Nanobody variants against a bacterial DUF2283 domain-containing protein

The surface that this nanobody covered on its target, a bacterial DUF2283 domain-containing protein, was mostly strands and their adjoining loops, with acidic side chains scattered among hydrophobic ones. CDR1 and CDR2 supplied most of the starting contacts. None of these nanobodies was made or assayed; structures and outcomes alike were computed.

Target sequence: MRVRVDQQADAIYLDLTGEKIESSEEVADGTILDYDRKSNMVGIEILDASKKTGEINTLQQMSLDVATFS

Starting nanobody: QVQLVETGGGLVQPGGSLRLSCTASGFKFRSSPMNWVRQAPGKGLEWLSGISAASFEAYYADSVKGRFTISRDNAKNTLYLQMNSLQPDDTAVYFCAREKPSGDTPYFDYWGQGTQVTVSS

Predicted starting complex, target first:
């Protein structure tokens, strides 16, 4: 999974699969789901990202919480 | 009402450059993937390039890869195609087209009247 941020456009892209985007659907204002030819989800585009996260211009880090095998 | 208006075509010498523009109205441009297609005389439609809604991904047909660059300005509802190293085989009417909505549709659901590009010495 790859997370891309365009601070100038105030947008975030979650590239889930690396596959080509064939179609897109806006499911909420500024939230766009991207699909391949088989309608599998391949990405999520988030517009007006600062309004949704509140701090895109100041947030430079991301945390991933992965279940442990202990 | 969906409207797409292409401009920037013209006559250019081989090896030359043109920048095409497409102004959109009547739909939410910023959330729509957009495409450029062309139709050479006596030929069918050829898909050239597409760009995702937020511009993170751009795609090109092999025939134009490296010579053409797609871009968009969502604040101006405008799609662009920068065409470099033009050859006579690039002579065609160029259309911008909204992303096909579903399935294997033979044509895009909306396209403009097109702009003529002629490459000739």
């Amino acid at each position: 999974m790859r997370v891309r941020v365009d601070q100038q456009a105030d947008a975030i892209y979650l590239d889930l699969t690396g596959e080509k985007i064939e179609s897109s659907e806006e499911v909420a204002d500024g939230t766009i789901l991207d699909y391949d030819r088989k309608s599998n989800m391949v990405g999520i585009e988030i517009l007006d990202a600062s309004k949704k996260t509140g701090e895109i211009n100041t947030l430079q880090q991301m945390s991933l919480d992965v279940a442990t095998f202990s | 009402q969906v409207q797409l208006v292409e401009t920037g075509g013209g006559l250019v010498q081989p090896g030359g450059s043109l920048r095409l523009s497409c102004t959109a109205s009547g739909f939410k441009f910023r959330s729509s993937p957009m495409n450029w297609v062309r139709q050479a005389p006596g030929k069918g439609l050829e898909w050239l390039s597409g760009i995702s809604a937020a511009s993170f991904e751009a795609y090109y047909a092999d025939s134009v890869k490296g010579r053409f660059t797609i871009s968009r300005d969502n604040a101006k509802n405008t799609l662009y195609l920068q065409m470099n190293s033009l050859q006579p085989d690039d002579t065609a009417v160029y259309f911008c087209a909204r992303e096909k909505p579903s399935g294997d549709t033979p044509y895009f659901d909306y396209w403009g009247q097109g702009t003529q590009v002629t490459v000739s010495s």

Numbering runs sequentially along each chain, not by an antibody scheme. Each round altered the incumbent, the best design so far, and was judged against it.

The first round tried Ser31→Ala in CDR1, where the serine hydrogen-bonded to target Glu26 and touched Ile32. Predicted affinity was essentially unchanged, and the serine stayed. Alanine still touched both residues, suggesting that the hydrogen bond added little.

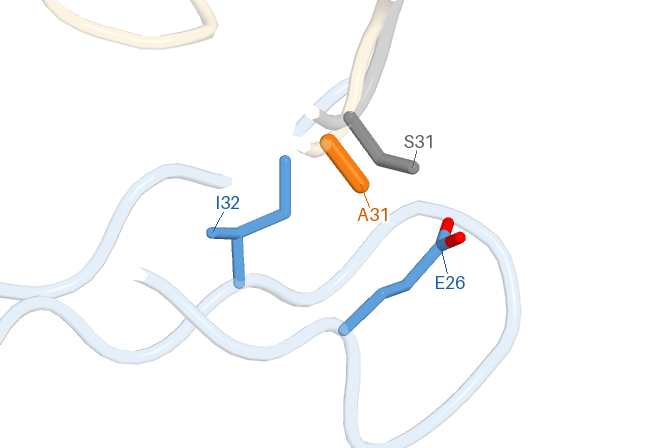
Ser31→Ala, with the old side chain gray, the new one orange, and target Glu26 and Ile32 blue. Throughout, dashed lines are the polar contacts of just the one model drawn; the text follows the consensus of the predictions, so the two can differ.

Phe56→Met replaced a CDR2 residue that lay across target Arg4 to Asp6 and Ala11 to Tyr13, its backbone hydrogen-bonded to Arg4. The modelled interaction got weaker. The variant could not be placed reliably, but a flexible methionine probably covered these strands less well than a broad ring.

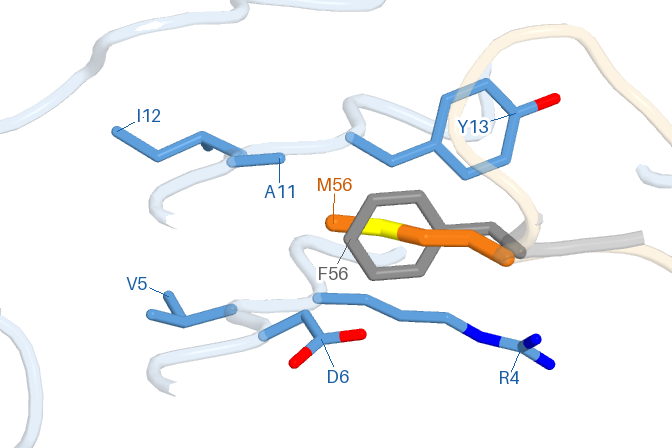
Phe56→Met beside target Arg4 to Asp6 and Ala11 to Tyr13.

Pro33→Tyr in CDR1 came with Thr105→Gly in CDR3. The proline rested on target Ser24, while the threonine had no lasting partner. The pair was predicted to bind more tightly and became the incumbent. Tyr33 lay along target Ile21, Glu22 and Ser23 and hydrogen-bonded to the Ile21 backbone, while Gly105 grazed Arg37. Binder Pro101 now met target Ser24, and binder Glu99 sat near target Glu22. The larger side chain at 33 plausibly helped, though neither replacement was tried alone.

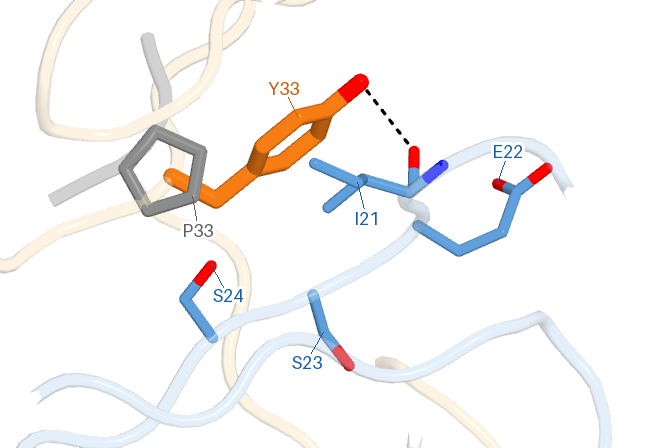
Pro33→Tyr beside target Ile21 to Ser24.

Arg30→Trp changed a CDR1 residue that formed salt bridges with target Asp29 and Asp48 and leaned on Leu47. Predicted affinity was lower. Tryptophan touched target Gly30, Leu47 and Asp48, but packing apparently could not substitute for charge pairing on this acidic patch.

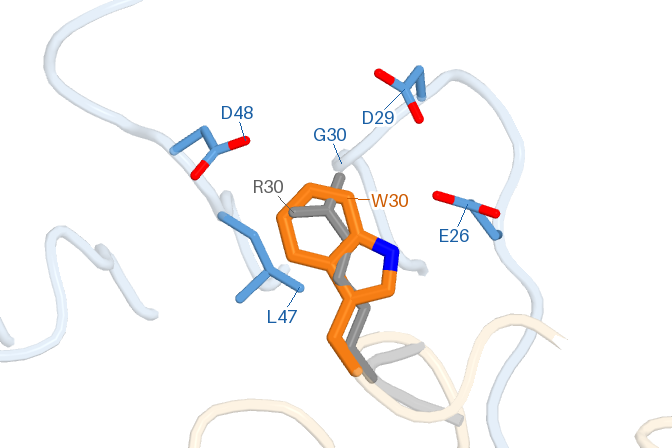
Arg30→Trp beside target Asp29, Gly30, Leu47 and Asp48.

The next round combined Ser31→Pro, at the contact with target Glu26 and Ile32, and Gly103→Glu, where CDR3 brushed target Ser39. The modelled interaction became far weaker, with no dependable pose. Proline may have distorted CDR1, or glutamate may have been repelled by the acidic surface; their effects could not be separated.

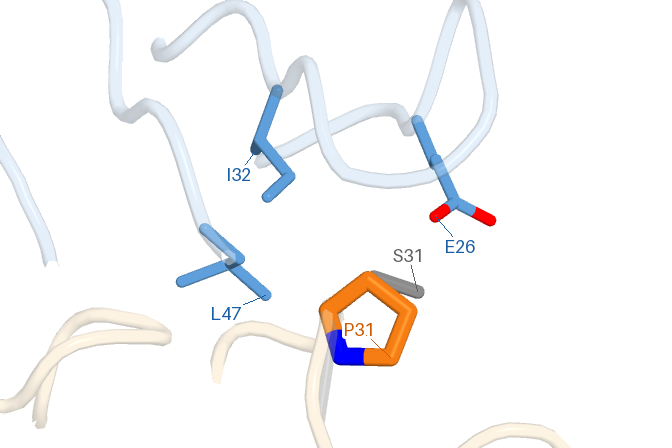
Ser31→Pro beside target Glu26, Ile32 and Leu47.

Pro101→Asn altered a CDR3 residue resting against target Ser23 and Ser24. Predicted binding held about level, and the incumbent stood. Asparagine only skimmed target Ser23, Tyr35 and Ser39, so the proline's packing seemed dispensable.

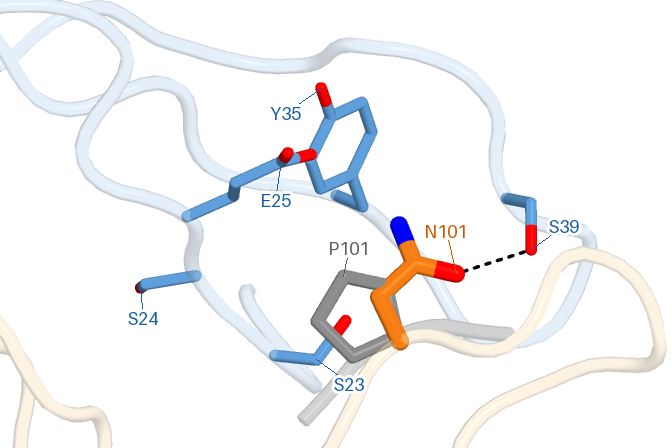
Pro101→Asn beside target Ser23, Ser24, Tyr35 and Ser39.

Ala53→Lys lengthened a CDR2 residue whose backbone hydrogen-bonded to target Glu45. This variant was predicted to bind far more weakly and had no well-defined placement. Despite the acids nearby, there was probably too little room for lysine.

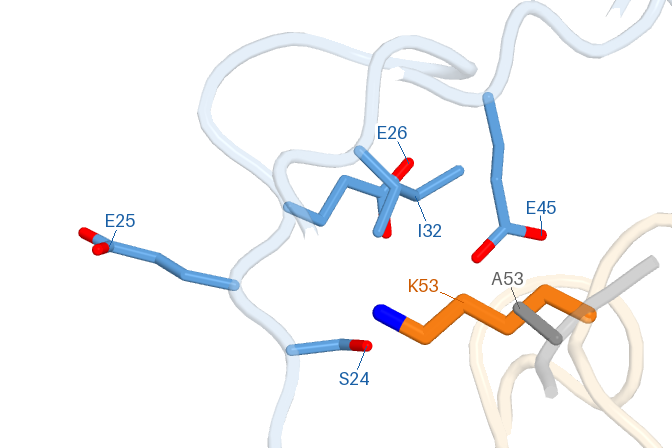
Ala53→Lys beside target Ser24, Glu26, Ile32 and Glu45.

Ala53→His, at the same Glu45 contact, was paired with Lys100→Thr in CDR3, where the lysine scarcely reached target Ser23. Predicted affinity was much lower, and the pose was uncertain. Crowding at 53 would fit, although the threonine may have contributed.

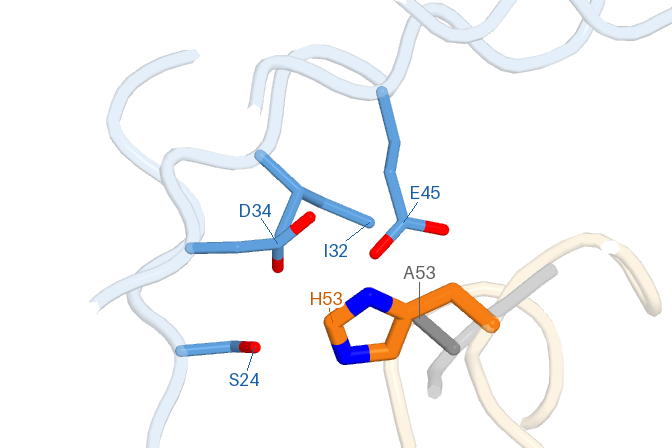
Ala53→His beside target Ser24, Ile32, Asp34 and Glu45.

Glu99→Ala removed the CDR3 carboxylate lying near target Glu22. The modelled interaction got stronger, and the replacement was carried forward. Alanine settled against target Ser23, while binder Pro101 lost its contact with Ser24. Relief of repulsion between neighbouring acids was the likely reason.

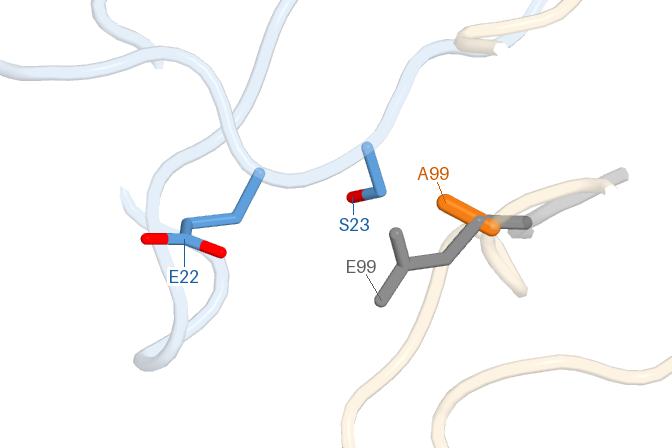
Glu99→Ala beside target Glu22 and Ser23.

Ala53→Arg returned to the alanine bonded through its backbone to target Glu45. Predicted affinity fell steeply. No trustworthy pose emerged, but as with lysine, bulk seemed to outweigh any benefit of positive charge.

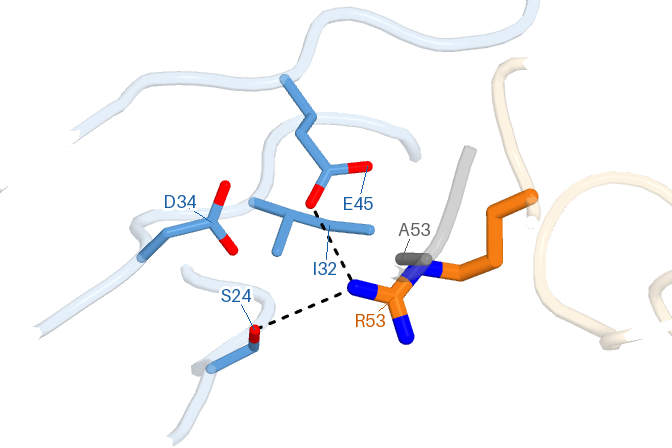
Ala53→Arg beside target Ser24, Ile32, Asp34 and Glu45.

Ala53→Met put an uncharged, flexible side chain at that Glu45 contact. The modelled interaction was far weaker, again without a settled pose. This pointed to size, more than charge, as the shared problem.

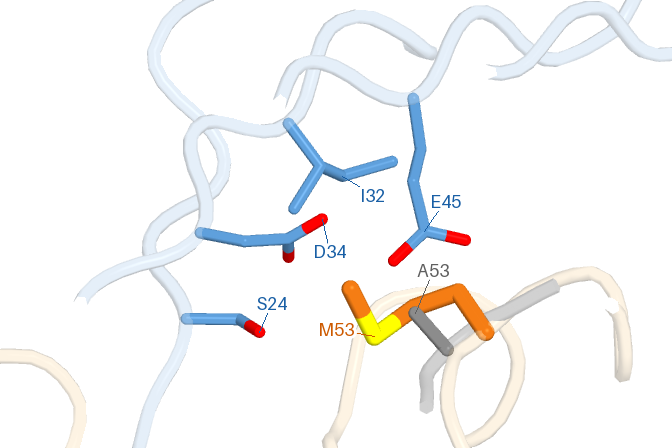
Ala53→Met beside target Ser24, Ile32, Asp34 and Glu45.

Tyr33→Leu exchanged the ring that covered target Ile21 to Ser23 and hydrogen-bonded to the Ile21 backbone. The variant was predicted to bind about as tightly, and tyrosine was retained. Leucine kept the Ile21 and Glu22 contacts without the hydrogen bond, suggesting that nonpolar bulk mattered more than the hydroxyl.

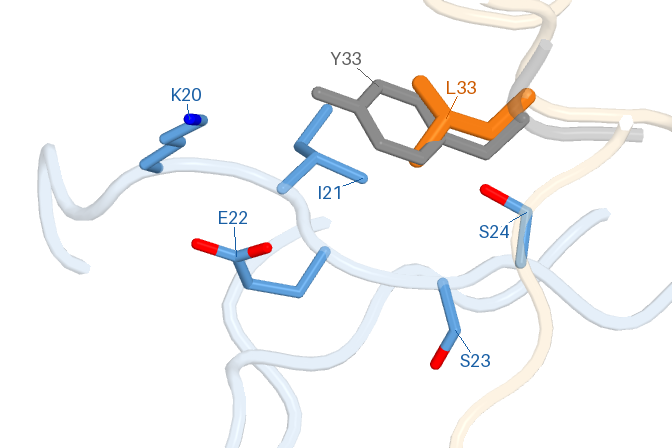
Tyr33→Leu beside target Lys20 to Ser24.

Phe56→Pro changed the residue spanning the target strands around Arg4 and Tyr13. Predicted binding was far weaker. Proline, which lacks a backbone NH, kept neither the Arg4 hydrogen bond nor the packing, and binder Arg30 lost its bridge to target Asp29. New contacts elsewhere, including binder Ser55 against target Tyr13, evidently did not compensate.

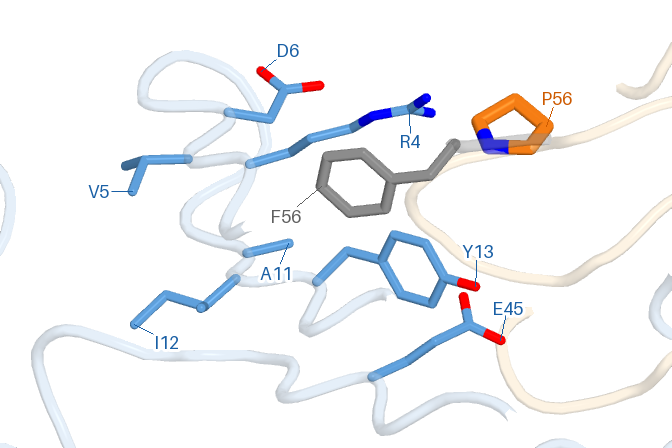
Phe56→Pro beside target Arg4 to Asp6 and Ala11 to Tyr13.

Asp104→Pro replaced a CDR3 aspartate that had paired with target Arg37 at the start but had no stable partner in the incumbent. Predicted affinity was higher, making this the new incumbent. Proline rested on target Glu22, and binder Ser102 met target Ser24 with a backbone-to-backbone hydrogen bond. Binder Ala54 gained packing against target Glu45, while Tyr33 kept only its packing with target Ile21. Proline may have stiffened the loop in a useful shape while removing negative charge near Glu22.

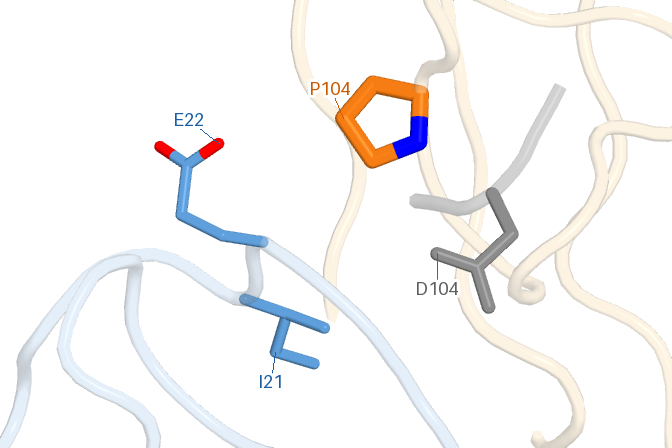
Asp104→Pro beside target Ile21 and Glu22, with the old binder laid onto the new pose.

Ser31→Arg put a positive charge where serine met target Glu26 and Ile32. The variant was predicted to bind more weakly. Arginine formed salt bridges with target Glu26, Asp29 and Asp48, but binder Lys28 and Arg30 both lost theirs to Asp29. It seemed to compete with its neighbours for acids they already served.

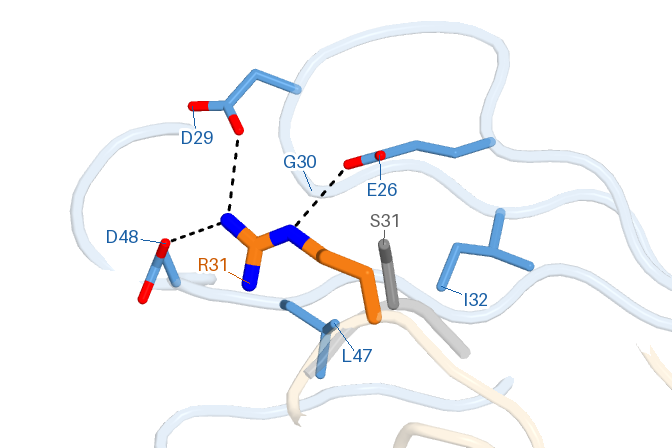
Ser31→Arg beside target Glu26, Asp29, Ile32 and Asp48.

Glu57→Tyr changed a CDR2 residue that paired with target Arg4, touched Tyr13 and Ile21, and sat near the like-charged Asp15. The modelled interaction weakened greatly. Tyrosine preserved the packing and hydrogen-bonded to Asp15, but the Arg4 salt bridge was gone. That bridge was apparently worth much more than relief from repulsion.

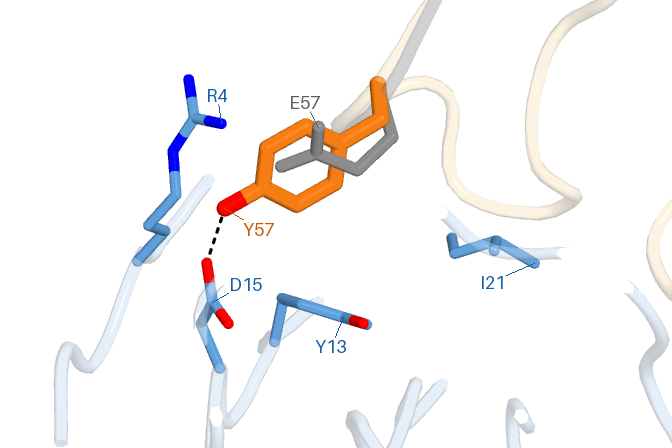
Glu57→Tyr beside target Arg4, Tyr13, Asp15 and Ile21.

Phe56→Met, over the strands bearing target Arg4 and Tyr13, was then combined with Tyr59→Glu, where the CDR2 tyrosine lay against target Lys20 and Ile21 and hydrogen-bonded to the Ile21 backbone. Predicted affinity dropped. Methionine no longer reached target Val5 or Asp6, and glutamate touched only Lys20. The pose shifted, restoring binder Tyr33's hydrogen bond but separating binder Ser102 from target Ser24. Lost packing at either replaced position could have contributed.

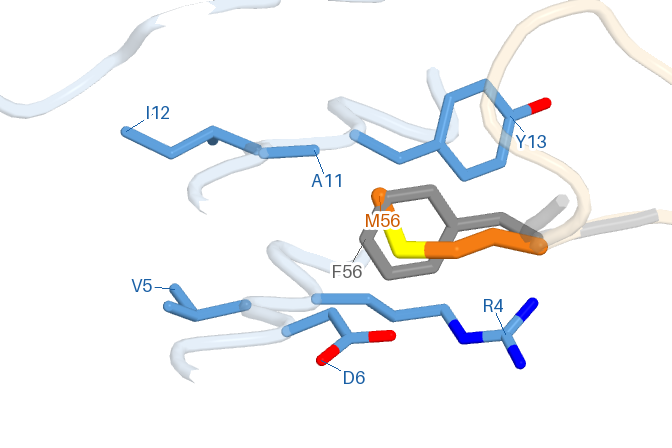
Phe56→Met beside target Arg4 to Asp6 and Ala11 to Tyr13.

Lys28→Asn removed a CDR1 charge paired with target Glu26 and Asp29. The modelled interaction hardly changed, and lysine stayed. Asparagine made only glancing contact with those acids, so the bridges perhaps added little beyond the cost of shedding water.

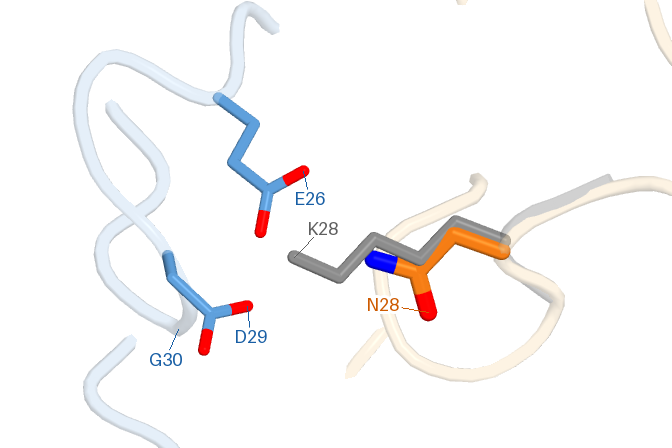
Lys28→Asn beside target Glu26, Asp29 and Gly30.

Arg30→Asn and Ser31→Lys together moved a positive charge along CDR1. The arginine had bridged target Asp29 and Asp48, and the serine had hydrogen-bonded to Glu26. The pair was predicted to bind more weakly. Lys31 took over target Glu26 and Asp29 from binder Lys28, while Asn30 merely brushed target Leu47. The lysine probably duplicated existing pairings without replacing the one to Asp48.

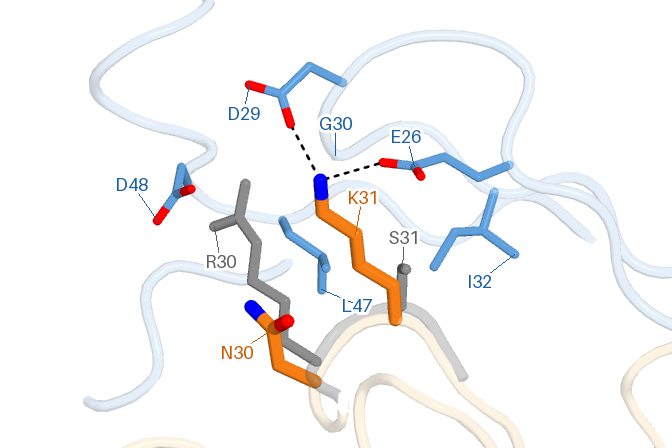
Arg30→Asn and Ser31→Lys beside target Glu26, Asp29, Leu47 and Asp48.

The best design overall carried Pro33→Tyr, Glu99→Ala, Asp104→Pro and Thr105→Gly. It was predicted to bind far more tightly than the start, with moderate confidence in its modelled interface.

Final nanobody: QVQLVETGGGLVQPGGSLRLSCTASGFKFRSSYMNWVRQAPGKGLEWLSGISAASFEAYYADSVKGRFTISRDNAKNTLYLQMNSLQPDDTAVYFCARAKPSGPGPYFDYWGQGTQVTVSS

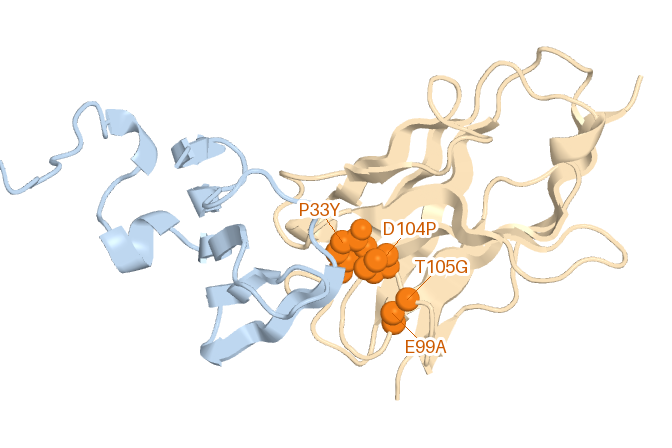
The final complex, with the target pale blue, the binder pale orange, and side chains that differ from the start as orange spheres.

Against this target, the predictions favored a binder anchored by CDR2: an aromatic ring at 56 across the strands, an acid at 57 facing target Arg4, and a small residue at 53 with its backbone bonded to target Glu45. Tyr59 covered target Lys20 and Ile21, though it was never changed alone. In CDR1 they favored arginine at 30 for target Asp29 and Asp48, serine or alanine at 31, and tyrosine or leucine at 33, with the charge at 28 optional. In CDR3 they favored alanine at 99 and proline at 104 over acids near target Glu22. They disfavored bulk at 53, loss of the ring at 56 or the acid at 57, and long basic side chains at 31, whose new salt bridges came at their neighbours' expense.